Designing a minibinder against HypB

The target was the bacterial hydrogenase nickel incorporation protein HypB.

Target sequence: MKVSLNQKILSRNDQIAQQNREFFAQNGILCLNVISSPGSGKTTLLARTIRYLGDRLKVGVIEGDIRTDHDAQRIRETGAEAVQIETEGACHLSAEQVAAALKVMDAASKDIIFIENVGNLVCPSAFDLGESGRVVLLSVPEGDDKPAKYPGTFAGANIILVNKIDLIDYIPFRLERVLADIQAVNPEATILQVSAETGQGFDAWCDWLVSYRAAVSK

Starting binder sequence: MTEENWEKYTREQLEMSAIGHIKNMKYAIRIFYKKYGLGFLKDPIFRRIYEANKDLILFYIEKAQ

In silico complex, binder last:
Amino acid sequence: MKVSLNQKILSRNDQIAQQNREFFAQNGILCLNVISSPGSGKTTLLARTIRYLGDRLKVGVIEGDIRTDHDAQRIRETGAEAVQIETEGACHLSAEQVAAALKVMDAASKDIIFIENVGNLVCPSAFDLGESGRVVLLSVPEGDDKPAKYPGTFAGANIILVNKIDLIDYIPFRLERVLADIQAVNPEATILQVSAETGQGFDAWCDWLVSYRAAVSK
Amino acid sequence: MTEENWEKYTREQLEMSAIGHIKNMKYAIRIFYKKYGLGFLKDPIFRRIYEANKDLILFYIEKAQ
Repeated sequence: MKVSLNQKILSRNDQIAQQNREFFAQNGILCLNVISSPGSGKTTLLARTIRYLGDRLKVGVIEGDIRTDHDAQRIRETGAEAVQIETEGACHLSAEQVAAALKVMDAASKDIIFIENVGNLVCPSAFDLGESGRVVLLSVPEGDDKPAKYPGTFAGANIILVNKIDLIDYIPFRLERVLADIQAVNPEATILQVSAETGQGFDAWCDWLVSYRAAVSK
Repeated sequence: MTEENWEKYTREQLEMSAIGHIKNMKYAIRIFYKKYGLGFLKDPIFRRIYEANKDLILFYIEKAQ
């Protein structure tokens, strides 16, 4: 009998992802997988989110970025616990890596755990980590062609954040095209325009987080 | 991963990207056919998605060789 290595890896990943999902459900934790291309502003957005939430919710962050100790240090400066995963150049995180990070973190005490995934708009969307939902981040400087290039990633998003919206008047970016392309593949997605630099849109973003967390903790 | 950063990636990562874009084309055909029947071939958003992913498949296959 011949067994594909890819089939074996995915089957193991899905089993561990289900274990992670059960852990989050048992402890009332909202786990969000944050997916974007490099340079989208994920770490800056997460740091500002943590500060905006303040004492309302306890936050942990699992860092999967290739540029490792820099991003985790930025998160720790907010007061939130951060655990770094060693990706060794992989284009995605695995459920096993998330499970290992949860054992290092005081994970059961958290209300929200963000997974800052590797900066890639293709690979991460194919791998279930046991997350409750997916956040896709698209920044204005990246241009307006990403929803057409990566329809599966945008289709799988519970929420899409158009980041760095403060730059929209200075950089070619057809917002109406972005919205139309996203709606064509994901008519149910929440789409928010935000700026981690200025704080624009963070009230709506944080309200969404609080509401979603309350829904999964029932 | 974007095509702008391809030189930083291993052969395996380039192959994974190409496979992902193949899946994107299959997905687009499925959802637009469900919505429009064969009329989906004329939809401008479908055309934009299909052409972009076709170009990216070919790009990543070439770079992985």

All structures and outcomes here were computed rather than measured, and real binding may differ.

1. L56->A, in binder helix 4, gave a better predicted binder than the starting design and became the baseline. Leucine had rested against target K149, which alanine only grazed. Elsewhere, binder M16, H21 and Y27 gained packing on target C123, K149 and P151, respectively, while the backbone of binder M1 lost a hydrogen bond to target N120. The smaller side chain may have let helix 2 settle closer to HypB.

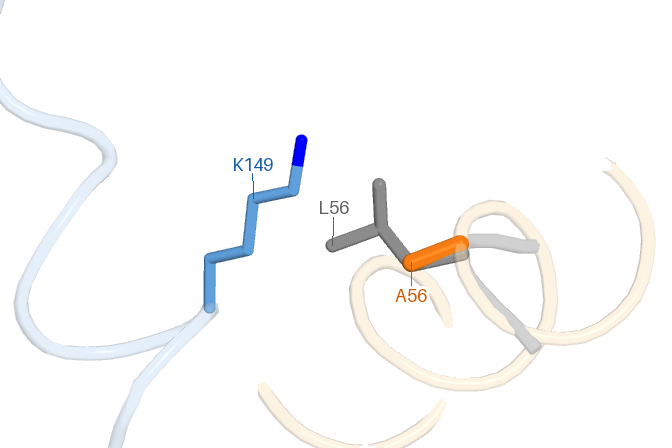
L56->A beside target K149, with the old side chain in gray, the new one in orange and the target residue in blue. In every panel, a dashed line is a polar contact in that particular model; the text counts only contacts that most of the models share.

2. K54->L, also in helix 4, came out far behind the baseline in the prediction. Neither residue made a lasting contact with HypB, although binder I31 lost its packing on target V185. The contacts at position 54 do not explain so large a drop.

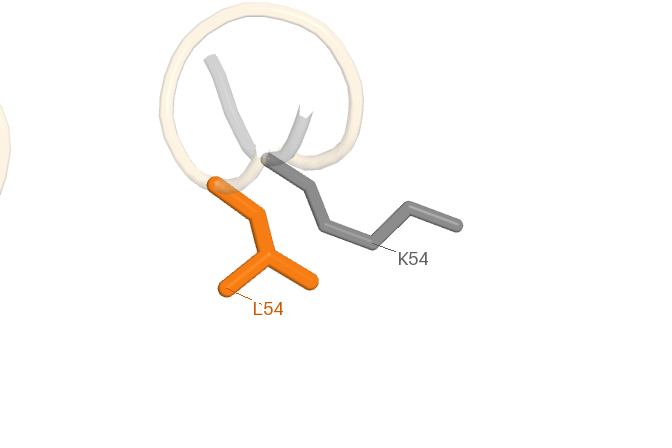
K54->L, with no target residue near enough to be drawn.

3. With I45->R in helix 4, the design was a much poorer predicted binder. Isoleucine had lain against A180, D181 and A184 on a target helix, and the arginine variant could not be placed reliably. Despite the nearby aspartate, this alanine-rich surface probably suited a compact hydrophobic group better than a long, charged one.

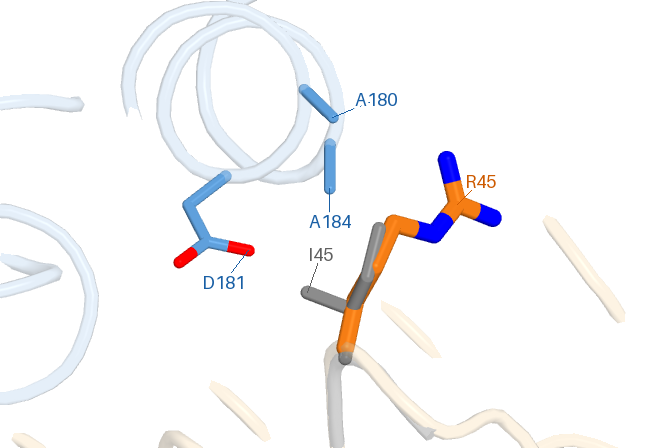
I45->R with target A180, D181 and A184.

4. H21->W, in helix 2, fell far behind in the prediction. Histidine had nestled among target V122, K149 and Y150, whereas tryptophan left the binding arrangement uncertain. Its double ring may have been too large for the space.

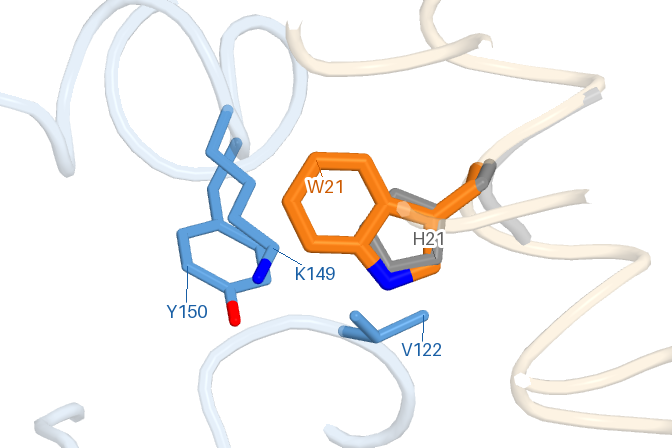
H21->W laid onto the baseline's pose, near target V122, K149 and Y150.

5. A56->G made a much poorer predicted binder, so alanine stayed. The light touch on target K149 disappeared, as did the packing of binder H21 on target V122 and a hydrogen bond from binder Y27 to the backbone of target V185. Alanine favors helices while glycine loosens them, so trimming this side chain further may have destabilized helix 4.

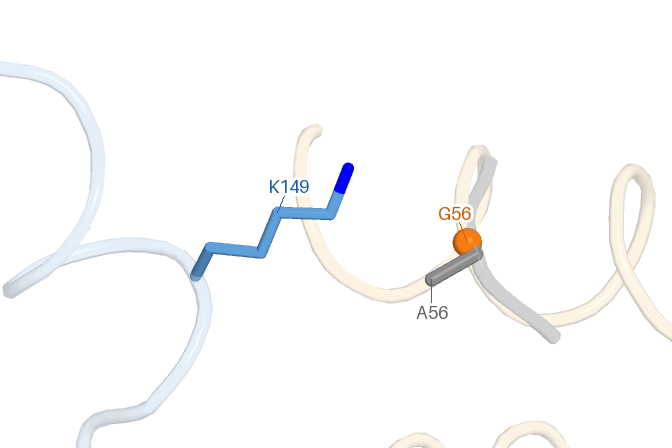
A56->G next to target K149.

6. N24->I, in helix 2, came out well behind in the prediction. Asparagine had hydrogen-bonded to the backbone of target K149 and G152 and packed against P151. The variant had no dependable position on HypB. An isoleucine side chain cannot form hydrogen bonds, so it probably left that stretch of target backbone without a partner.

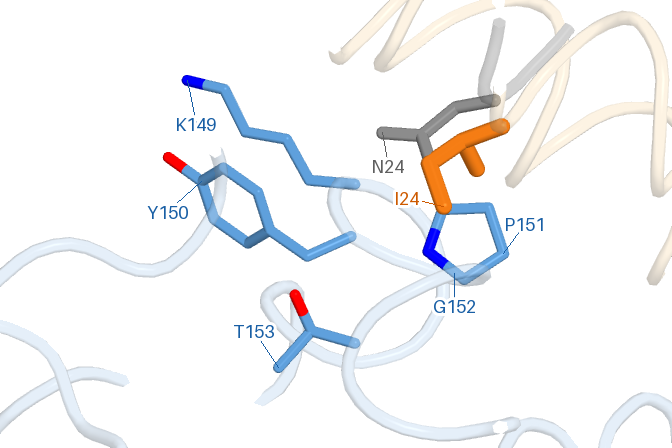
N24->I overlaid on the baseline's pose, with target K149, Y150, P151, G152 and T153.

7. A much poorer predicted binder resulted from R48->M in helix 4. Arginine had formed a salt bridge with target D181 and packed against target R177, despite their like charges. With methionine, no convincing complex emerged. Losing the salt bridge plausibly cost more than relieving the repulsion gained.

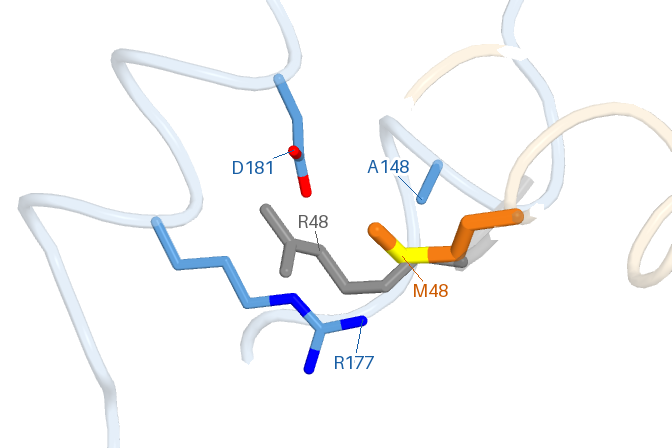
R48->M among target A148, R177 and D181.

8. A52->P put the design far behind in the prediction. Alanine had sat against target K149, and the proline variant's placement was unreliable. Proline lacks the backbone NH needed for helical hydrogen bonding and may have distorted helix 4 where it met HypB.

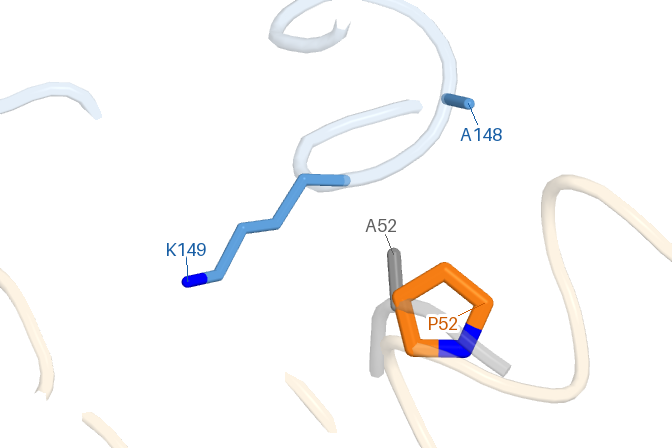
A52->P beside target A148 and K149.

9. A52->V was likewise a much poorer predicted binder. Alanine's contact with target K149 again gave way to an uncertain complex. Valine is bulkier and branches close to the backbone, so both results at this position suggested a need for a small residue that fits readily into a helix.

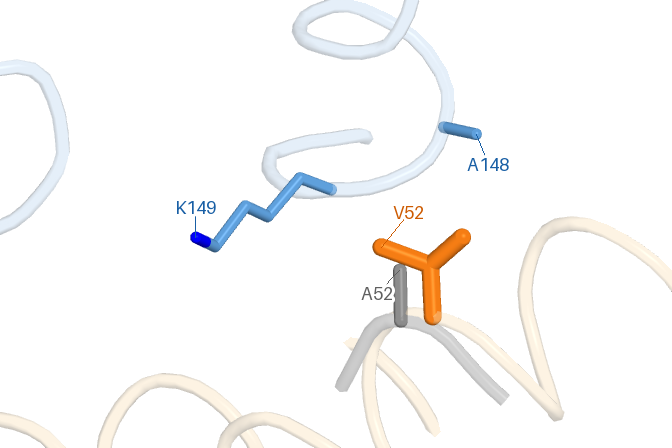
A52->V beside target A148 and K149.

10. I49->M, in helix 4, came out ahead in the prediction and was carried forward. Methionine kept isoleucine's packing on target A148 and P151 and also reached D181 and V185. Its longer, flexible chain appeared to span these two helical parts of HypB. Binder K35 gained a hydrogen bond to the backbone of target A184, while binder Y27 lost its bond to the backbone of target V185.

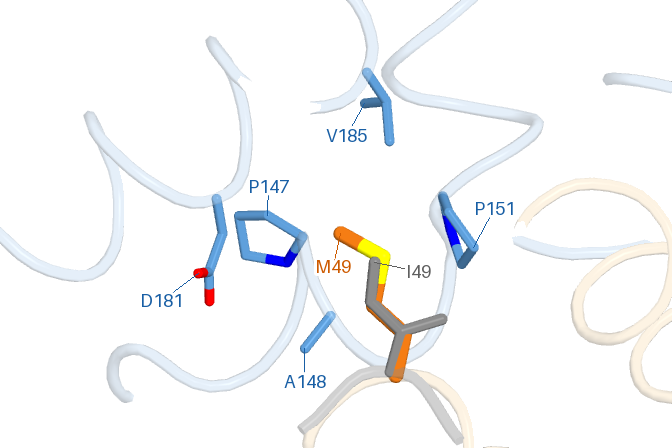
I49->M with target P147, A148, P151, D181 and V185.

11. K35->Y, in helix 2, was a far poorer predicted binder than the new baseline. Lysine's hydrogen bond to the backbone of target A184 vanished, and tyrosine found no stable contact in its place. The rigid ring may have been unable to reach where the flexible lysine had.

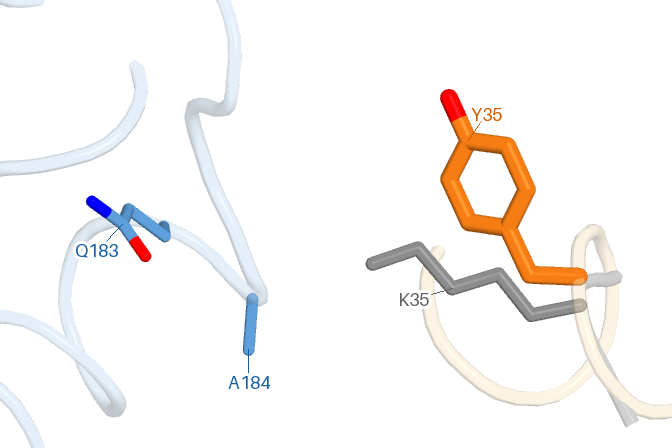
K35->Y near target Q183 and A184.

12. H21->Y came out far behind in the prediction. Histidine had packed on target V122, K149 and Y150, but the tyrosine variant could not be positioned with confidence. Together with the tryptophan result, this suggested that an aromatic ring was not enough, and that histidine's small size or ring nitrogens mattered.

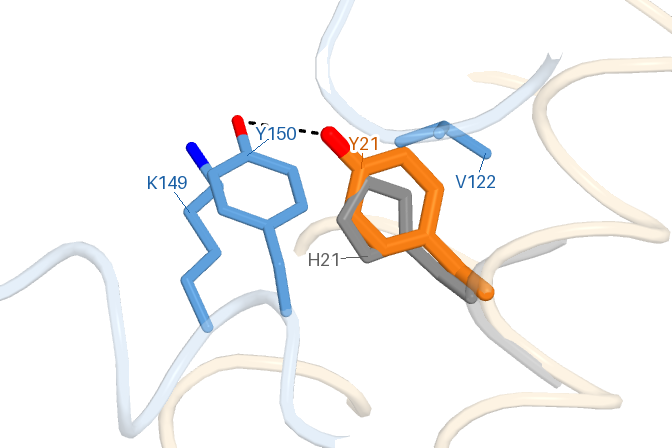
H21->Y among target V122, K149 and Y150.

13. S17->F, in helix 2, produced a better predicted binder and joined the baseline. Serine had only brushed target V122, whereas phenylalanine packed against C91, V122 and C123, probably covering a nonpolar patch that serine left open. A backbone hydrogen bond between binder M1 and target G119 was lost. So was the bond from binder K35 to target A184, which suggested that its loss alone did not explain trial 11.

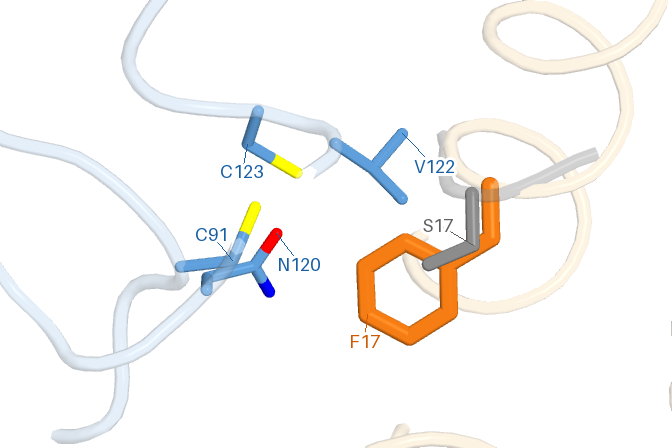
S17->F with target C91, N120, V122 and C123.

14. R48->Y left the design far behind in the prediction. Tyrosine packed on target A148 and R177 but could not form the salt bridge to D181. Binder M49 also came away from target P151, and binder A52 from target K149. As with methionine at position 48, an uncharged side chain seemed a poor substitute for arginine.

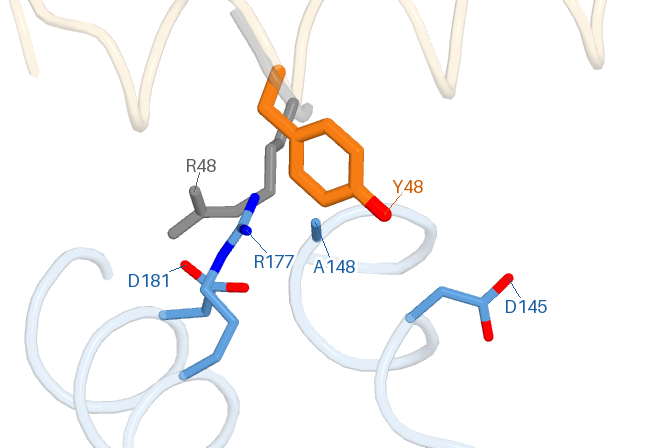
R48->Y amid target D145, A148, R177 and D181.

15. I45->K gave a poorer predicted binder. Lysine retained the packing on target A180 and A184 but lost it on D181 and formed no salt bridge there. Binder M1 picked up a contact with target S37. As with arginine, a long, charged side chain appeared ill suited to this largely nonpolar spot.

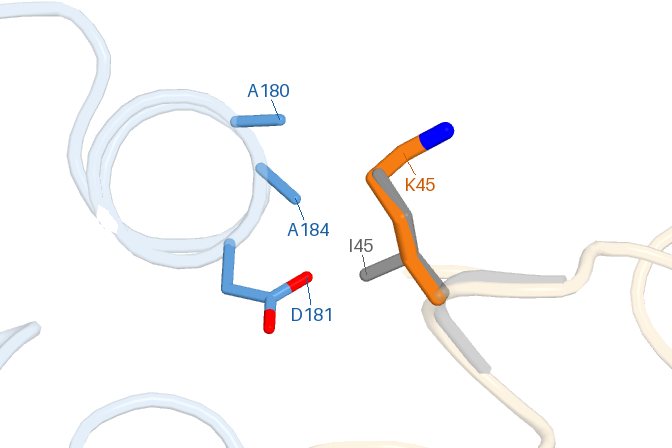
I45->K against target A180, D181 and A184.

16. F32->V, in helix 2, came out far behind in the prediction. Phenylalanine had leaned on target A184, while valine made no persistent contact. Binder I45 lost its packing on target A180 and D181, and binder M49 on target P151, although binder M1 gained a contact with target S37. The large ring may have helped hold helix 4 in place as well as touching HypB.

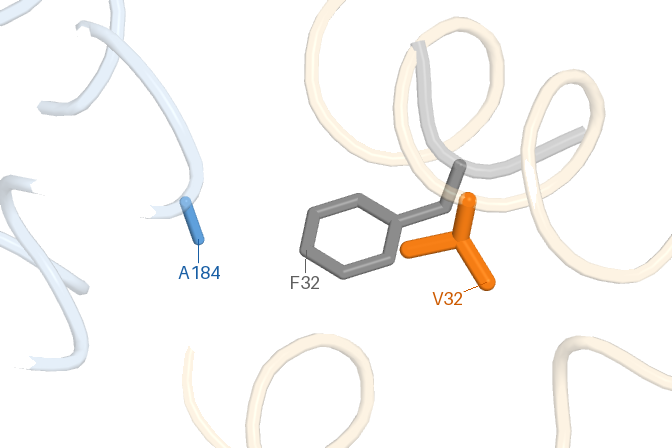
F32->V near target A184.

17. Y27->L, in helix 2, made a better predicted binder and was kept. Tyrosine had packed on target A155 and V185, whereas leucine only skimmed P151, G152 and A155. These lighter contacts do not explain the gain, although leucine's stronger preference for helices may have contributed.

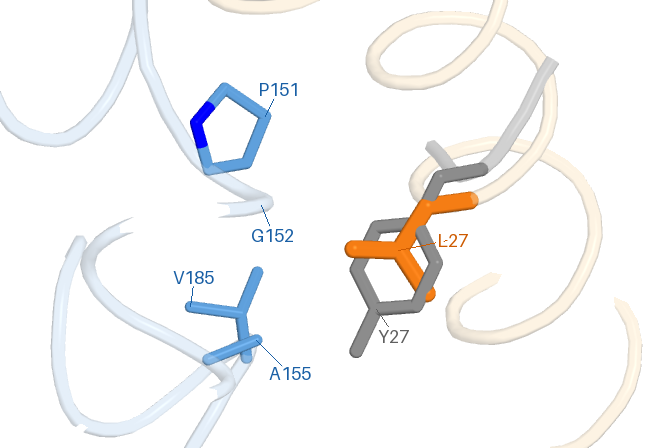
Y27->L with target P151, G152, A155 and V185.

The best design overall carried S17->F/Y27->L/I49->M/L56->A. It was a far better predicted binder than the starting design, and its interface was modelled with confidence.

Final binder sequence: MTEENWEKYTREQLEMFAIGHIKNMKLAIRIFYKKYGLGFLKDPIFRRMYEANKDAILFYIEKAQ

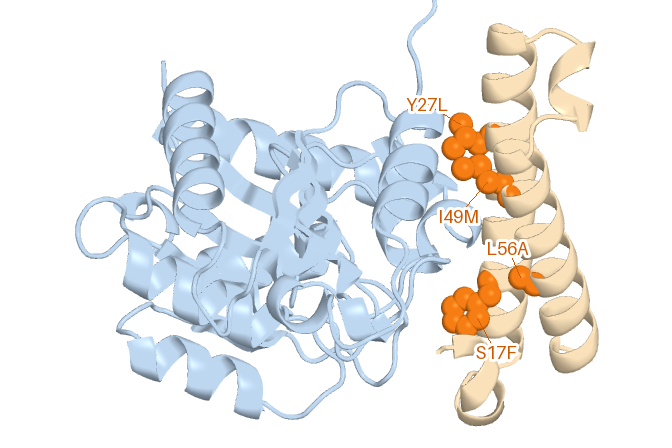
The whole final complex, with HypB in pale blue, the binder in pale orange and the side chains that differ from the start as orange spheres.

The predictions favored a binder that met HypB mainly through helices 2 and 4, with hydrophobic side chains matched to each patch. Binder M16 and an aromatic F17 covered the region around target C91 and C123. A flexible M49 bridged from target A148 and P151 to D181 and V185, while binder I31, F32 and I45 lined the target helix from A180 to V185.

The favored polar contacts were specific. Binder N24 and N53 offered amide side chains to the backbone around target K149, and binder Q13 bonded to the backbone of target G89. Binder R48 and E3 supplied opposite charges to target D181 and K149, respectively. Of these polar positions, only 24 and 48 were tested by mutation.

Size mattered too: the predictions preferred histidine at binder position 21, leucine over tyrosine at 27, and alanine at 52 and 56. They disfavored larger rings at 21, isoleucine at 24, valine at 32, tyrosine at 35, a positive charge at 45, loss of the charge at 48, proline or valine at 52, leucine at 54 and glycine at 56.